The target was the sulfur reduction protein DsrE.

Target sequence: MRLGVVVTDDSYAAQAIGVLQAAVKRGWETRCFLTDTGVRLLNNSQFASLALSGSVATSLCELSVERYEGIDVAPIADKVVVGGQYQDAELVKNSDQVLVF

Starting binder sequence: MSKRQKRVKEMLELLIDYKENELQKEEVKGTLREKGKEVALKFHKSSYKKLKKGELSSSELNKAIVMIIVTVNSIRSEELREKFKKLLRKIIDS

Co-folded model of the target and the binder:
Amino acid sequence: MRLGVVVTDDSYAAQAIGVLQAAVKRGWETRCFLTDTGVRLLNNSQFASLALSGSVATSLCELSVERYEGIDVAPIADKVVVGGQYQDAELVKNSDQVLVF
Amino acid sequence: MSKRQKRVKEMLELLIDYKENELQKEEVKGTLREKGKEVALKFHKSSYKKLKKGELSSSELNKAIVMIIVTVNSIRSEELREKFKKLLRKIIDS
Repeated sequence: MRLGVVVTDDSYAAQAIGVLQAAVKRGWETRCFLTDTGVRLLNNSQFASLALSGSVATSLCELSVERYEGIDVAPIADKVVVGGQYQDAELVKNSDQVLVF
Repeated sequence: MSKRQKRVKEMLELLIDYKENELQKEEVKGTLREKGKEVALKFHKSSYKKLKKGELSSSELNKAIVMIIVTVNSIRSEELREKFKKLLRKIIDS
């Protein structure tokens, strides 16, 4: 299974991370795109662990990172792709199912 | 056509028009950012065409909504972005 998850709202961080963890445990190919306040998940240690390990192929919206304070990409930069609509389109194209939080 | 599908169709009409105008104003060609805008526009048009024909599956509808969300979040004008977000809320709540 190829699963794509787009996180738009960090208030759903726990739910999004729970789904991502379950997908990884099942051995699913898992992609995540962070946009709007969803980029704040970079500050969540559980999410950061999934991205750093390479368990979740992670990309994020450059405009959203510029828009919100306190988002530091540097610690995770080697493991994520900073982008925009192109990365979103790639996620949608390469996923069998997509979820939005 | 369901209520959600009608709202997605109307949203796509607005976003396609917006994105076409945005691309006409683009002075730098061939950048990854421009390519992203072009890919998004093609995706929106494909979704719109299928939706009008009644050929958009549930999985394809979810993908269309995802692309809409990201396109809206990519609008630089705060005023316009917030206007589109209000319309998007109606889709999410349906």

All structures and binding effects here were predicted by computation, and none was measured experimentally.

The first candidate combined M67W and N73H in binder helix 3 and was predicted to bind more weakly than the starting design, which served as the reference. Met67 had nestled against target Asp88, Ala89 and Val92, whereas the bulkier tryptophan touched only Ala89. His73 kept the asparagine's contacts and added target Thr8, but other binder residues lost interactions with target Gln85, Tyr86 and Glu62.

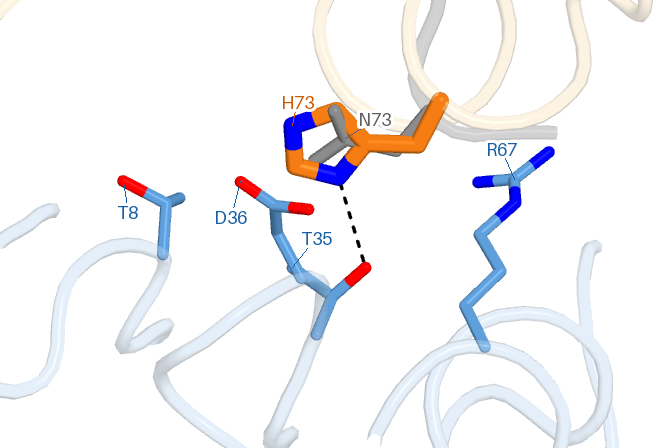
N73H beside target Thr8, Thr35, Asp36 and Arg67, with the old side chain gray, the new one orange and target residues blue. In every panel, a dashed line is a polar contact in that particular model; the text follows the consensus of the predictions, so the two can differ.

K63A with I69K, also in helix 3, gave a large predicted loss. Alanine lacked Lys63's reach to target Val98 and its hydrogen bond to the target's Ser95 backbone. Lys69 hydrogen-bonded to target Thr8 but gave up isoleucine's contact with target Val100. Poorer coverage of these hydrophobic strand residues may have been the cost.

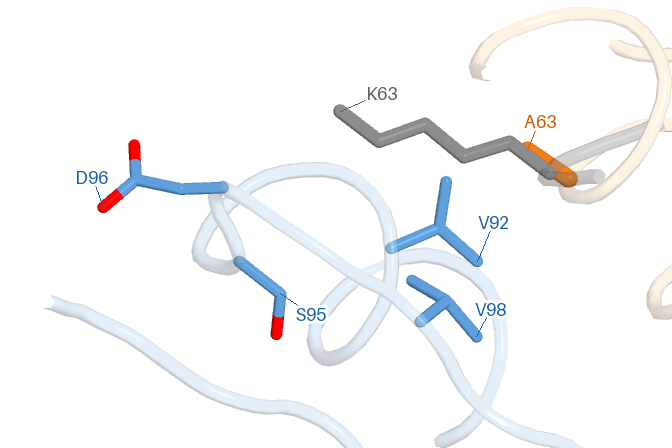
K63A with target Val92, Ser95, Asp96 and Val98.

With K63F and I69Y, predicted binding was weaker. Phe63 lay against target Val92, Gln97 and Val98 but could not supply lysine's hydrogen bond. Tyr69 left target Val100 for Thr8, Thr35 and Asp36. The new contacts apparently did not make up for the old ones.

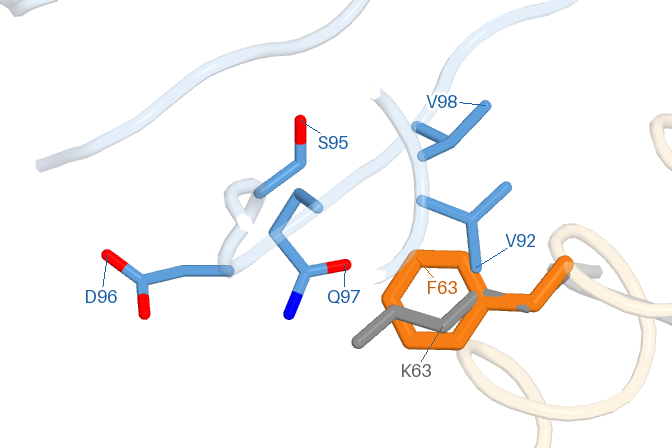
K63F near target Val92, Ser95, Gln97 and Val98.

The candidate carrying M67Y and N73D was predicted to bind more weakly. Tyr67 lost methionine's contact with target Asp88. Asp73 kept the hydrogen bond to target Thr35 but placed a negative charge beside target Asp36, a likely source of repulsion. A salt bridge appeared between binder Arg89 and target Asp9, while contacts with target Gln85, Tyr86 and Glu62 were lost.

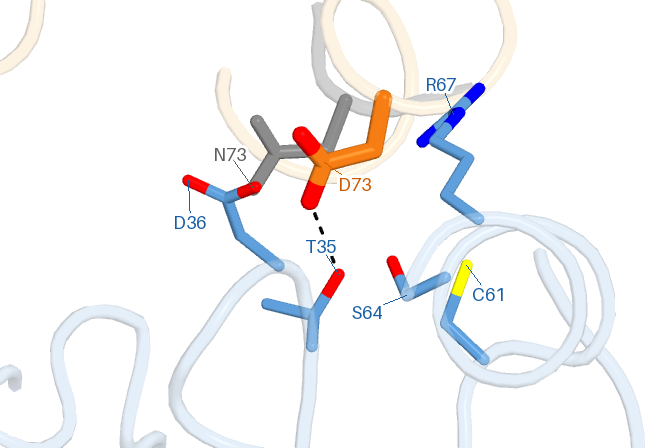
N73D among target Thr35, Asp36, Ser64 and Arg67.

R76L and R81W left predicted binding about the same, and the reference stayed. In the binder loop, Leu76 settled against target Leu63, which arginine had only grazed. In helix 4, Trp81 kept contact with target Arg67 without bringing a like charge close to it. These changes looked favorable, though binder Asn73 also lost contact with target Asp36.

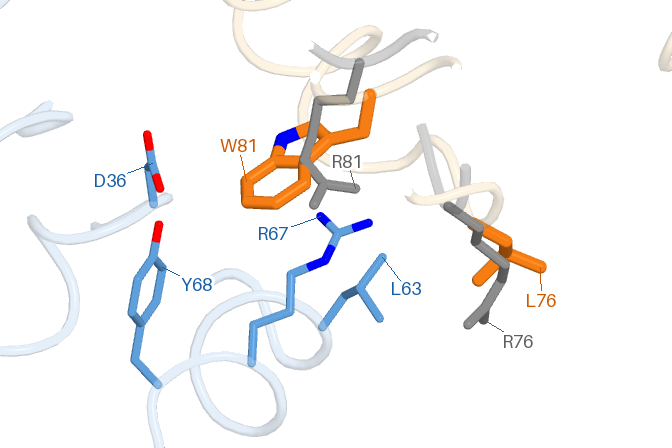
R76L and R81W with target Asp36, Leu63, Arg67 and Tyr68.

Pairing K63V with I69L made predicted binding much weaker. The binder could not be placed reliably, so its new contacts were unknown. Valine could not reproduce lysine's hydrogen bond to target Ser95, and leucine may have fitted target Val100 less well than isoleucine.

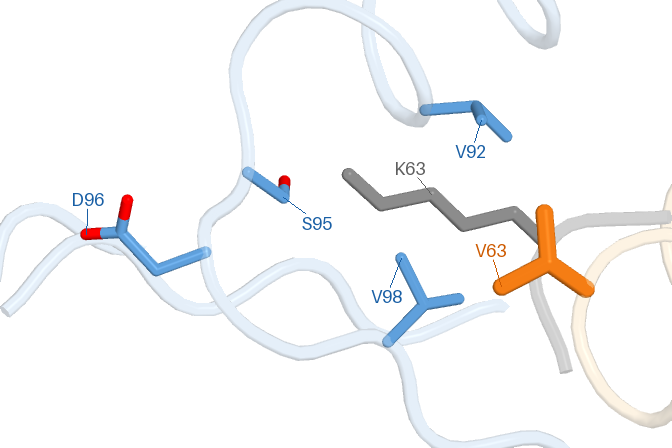
K63V alongside target Val92, Ser95, Asp96 and Val98.

K37M in helix 2 and K85D in helix 4 produced a predicted loss. Binder position 37 only brushed target Gln85 with either side chain. Lys85, however, had formed a salt bridge with target Asp36, and Asp85 found no steady partner. The charge reversal seemed the likelier cause, though it was not tested alone.

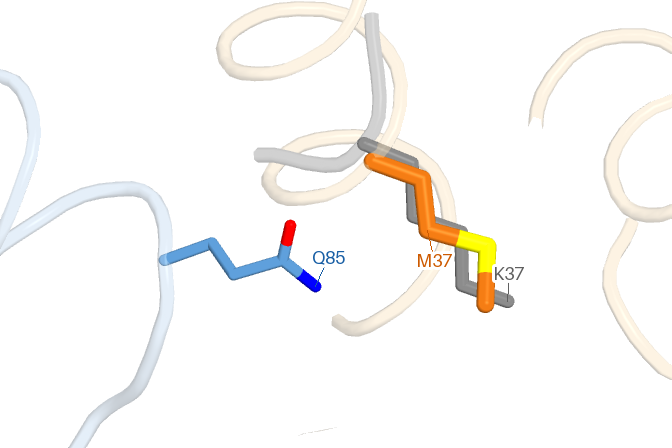
K37M next to target Gln85.

A candidate with V66N and M67H was predicted to bind much more weakly, and no dependable bound structure emerged. In the reference, Val66 covered target Val98 and Val100, while Met67 rested on the target helix bearing Ala89 and Val92. More polar side chains probably suited this hydrophobic surface poorly.

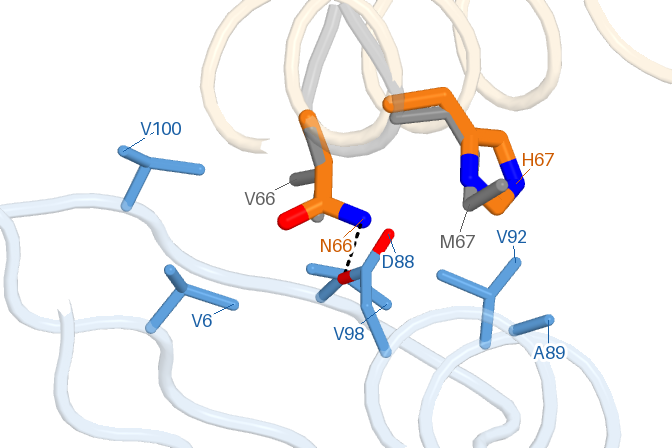
V66N and M67H with target Asp88, Ala89, Val92, Val98 and Val100.

N73A alone brought a large predicted loss and left the binder's placement uncertain. Asn73 had hydrogen-bonded to target Thr35 and leaned against target Asp36. Alanine's methyl group could not make that hydrogen bond, but there were no reliable new contacts to show whether this caused the loss.

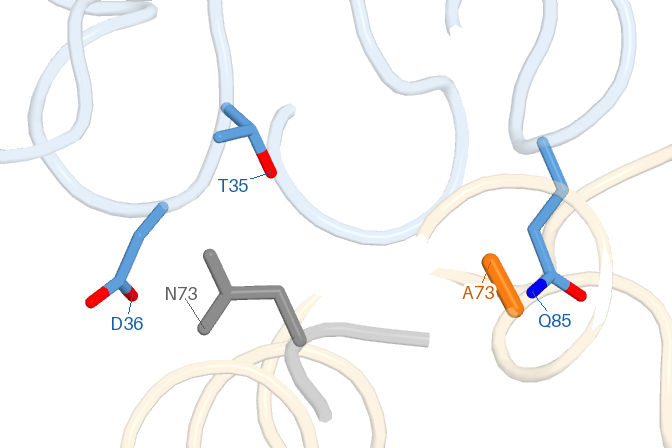
N73A overlaid on the reference pose, with target Thr35, Asp36 and Gln85.

N73A together with I75V was predicted to bind more tightly and became the reference. Ala73 kept its backbone hydrogen bond to target Arg67, and Val75, in the following loop, added another where isoleucine had hardly made contact. Binder Arg81 gained a salt bridge to target Asp36, although helix 2 lost contacts with target Tyr86 and Glu62. Adding I75V thus reversed the outcome of N73A, perhaps by letting the loop sit closer, and the hydrogen bond to target Thr35 was dispensable in this setting.

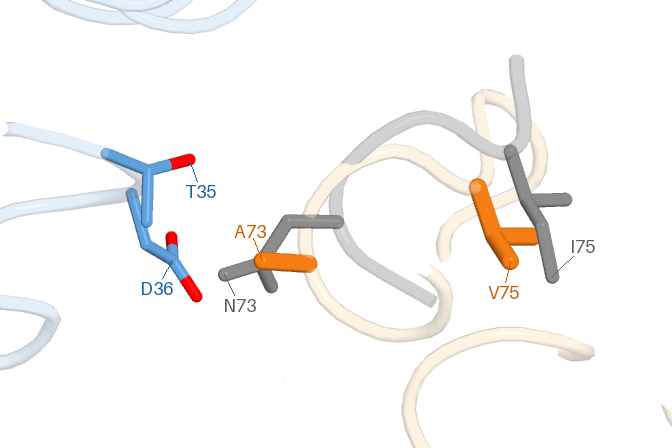
N73A and I75V near target Thr35 and Asp36.

L32A in helix 2 and I92L in helix 4 gave a predicted gain, and both were carried forward. Neither position touched the target steadily before or after, so direct contacts did not explain it. Elsewhere, binder Lys35, Phe43 and Val70 picked up contacts with target Tyr86, Lys93 and Gln85, respectively, possibly through a small shift of the helices.

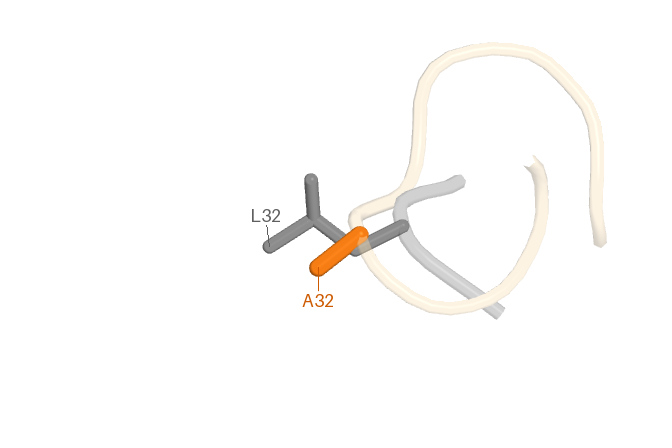
L32A, with no target residue near enough to draw.

Against this new reference, V70S with R81W was predicted to bind more weakly. Ser70 hydrogen-bonded to target Gln85 and Asp88 but lost valine's hydrophobic contact with target Phe33. Trp81 stayed against target Arg67 while giving up the salt bridge to target Asp36. Either sacrifice could have outweighed the new hydrogen bonds.

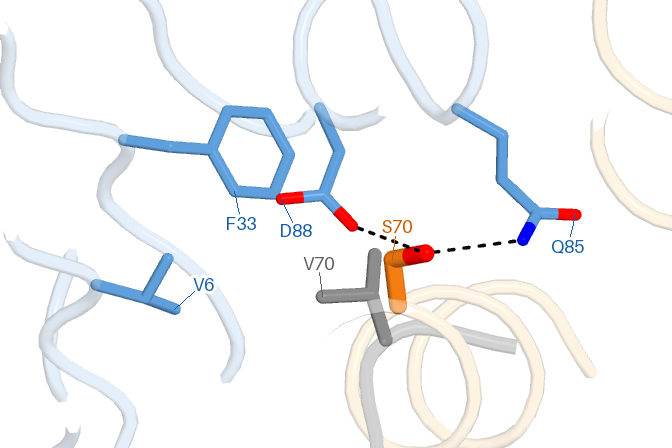
V70S among target Val6, Phe33, Gln85 and Asp88.

Predicted binding was much weaker with M67L and R81A. The branched leucine still touched target Asp88 and Val92 but missed Ala89. Ala81 lost arginine's interactions with target Asp36 and Arg67, and the backbone hydrogen bond from binder Ala73 to target Arg67 also disappeared. Any relief from separating the positive charges apparently fell short of these losses.

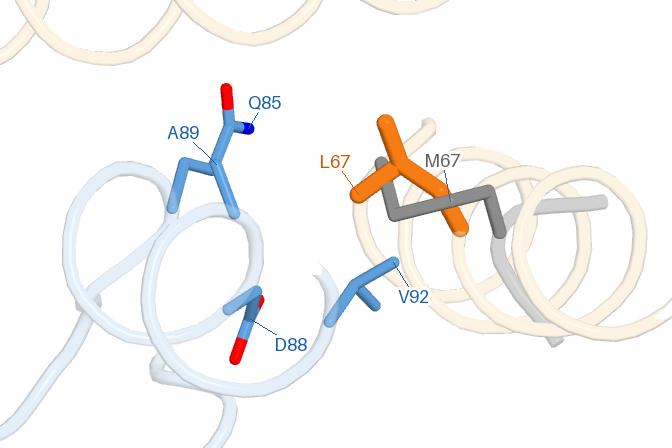
M67L beside target Gln85, Asp88, Ala89 and Val92.

V66M plus M67F led to a large predicted loss, with no trustworthy model of the complex. Both side chains remained hydrophobic but grew. Taken with the polar replacements tried earlier, this suggested that the target surface around Ala89, Val92 and Val98 required a particular shape as well as nonpolar partners.

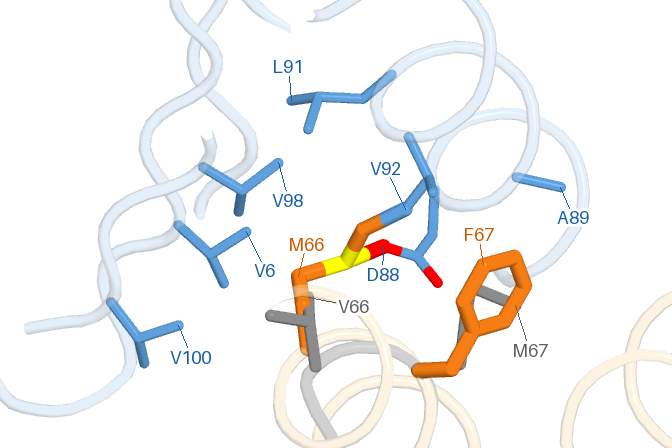
V66M and M67F with target Asp88, Ala89, Val92, Val98 and Val100.

The K35A and T71K candidate was predicted to bind much more weakly, and its position on the target was unresolved. Alanine removed the long side chain that had lain against target Tyr86. Lysine replaced a compact threonine hydrogen-bonded to target Gln85 and may have been too long for that site.

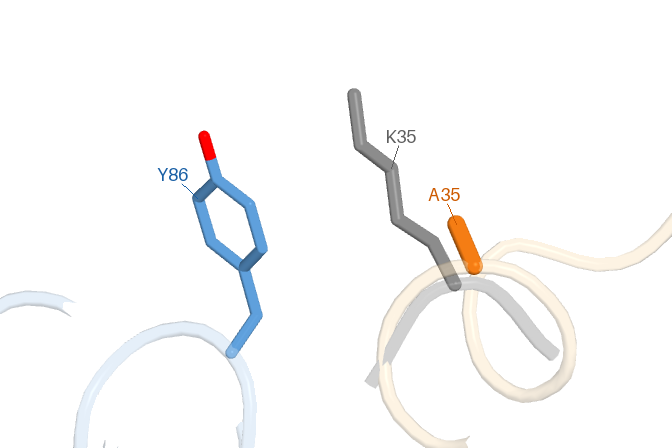
K35A overlaid on the reference pose, beside target Tyr86.

With K19E alone, in helix 1, predicted binding was stronger, and the edit was kept. Glu19 hydrogen-bonded to target Gln85 as lysine had, which a glutamine amide allows because it can both donate and accept. Binder Ser74 gained contact with that glutamine and binder Glu78 formed a salt bridge with target Arg67, while binder Phe43 lost target Lys93. The benefit may therefore have been partly indirect.

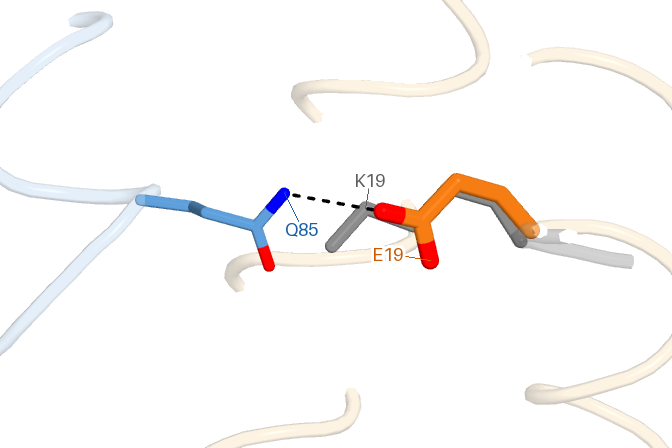
K19E next to target Gln85.

That candidate was the best overall. It carried K19E, L32A, N73A, I75V and I92L and was predicted to bind much more tightly than the starting design, with a confidently modelled interface.

Final binder sequence: MSKRQKRVKEMLELLIDYEENELQKEEVKGTAREKGKEVALKFHKSSYKKLKKGELSSSELNKAIVMIIVTVASVRSEELREKFKKLLRKILDS

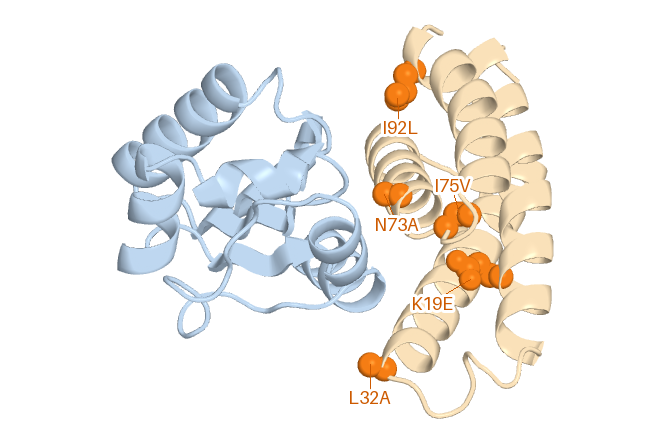
The final complex, with the target pale blue, the binder pale orange and side chains that differ from the start as orange spheres.

Overall, the predictions favored a closely fitted hydrophobic face on binder helix 3: Val66 and Ile69 over the target's Val98 and Val100 strand, flexible Met67 against target Ala89 and Val92, and Val70 against target Phe33. Around it, they favored a long hydrogen-bond donor at binder position 63 for the target backbone, polar Glu19 and Thr71 for target Gln85, and the aliphatic parts of Lys35 and Val39 against target Tyr86. Complementary charges completed the interface, with binder Arg81 and Lys85 facing target Asp36 and binder Glu78 facing target Arg67. Small Ala73 and Val75 held that same arginine through their backbones.

The predictions disfavored candidates with aromatic or polar replacements on the hydrophobic face, acidic residues near target Asp36, or Ala73 without Val75. Most edits came in pairs, so these preferences applied more firmly to combinations than to single residues.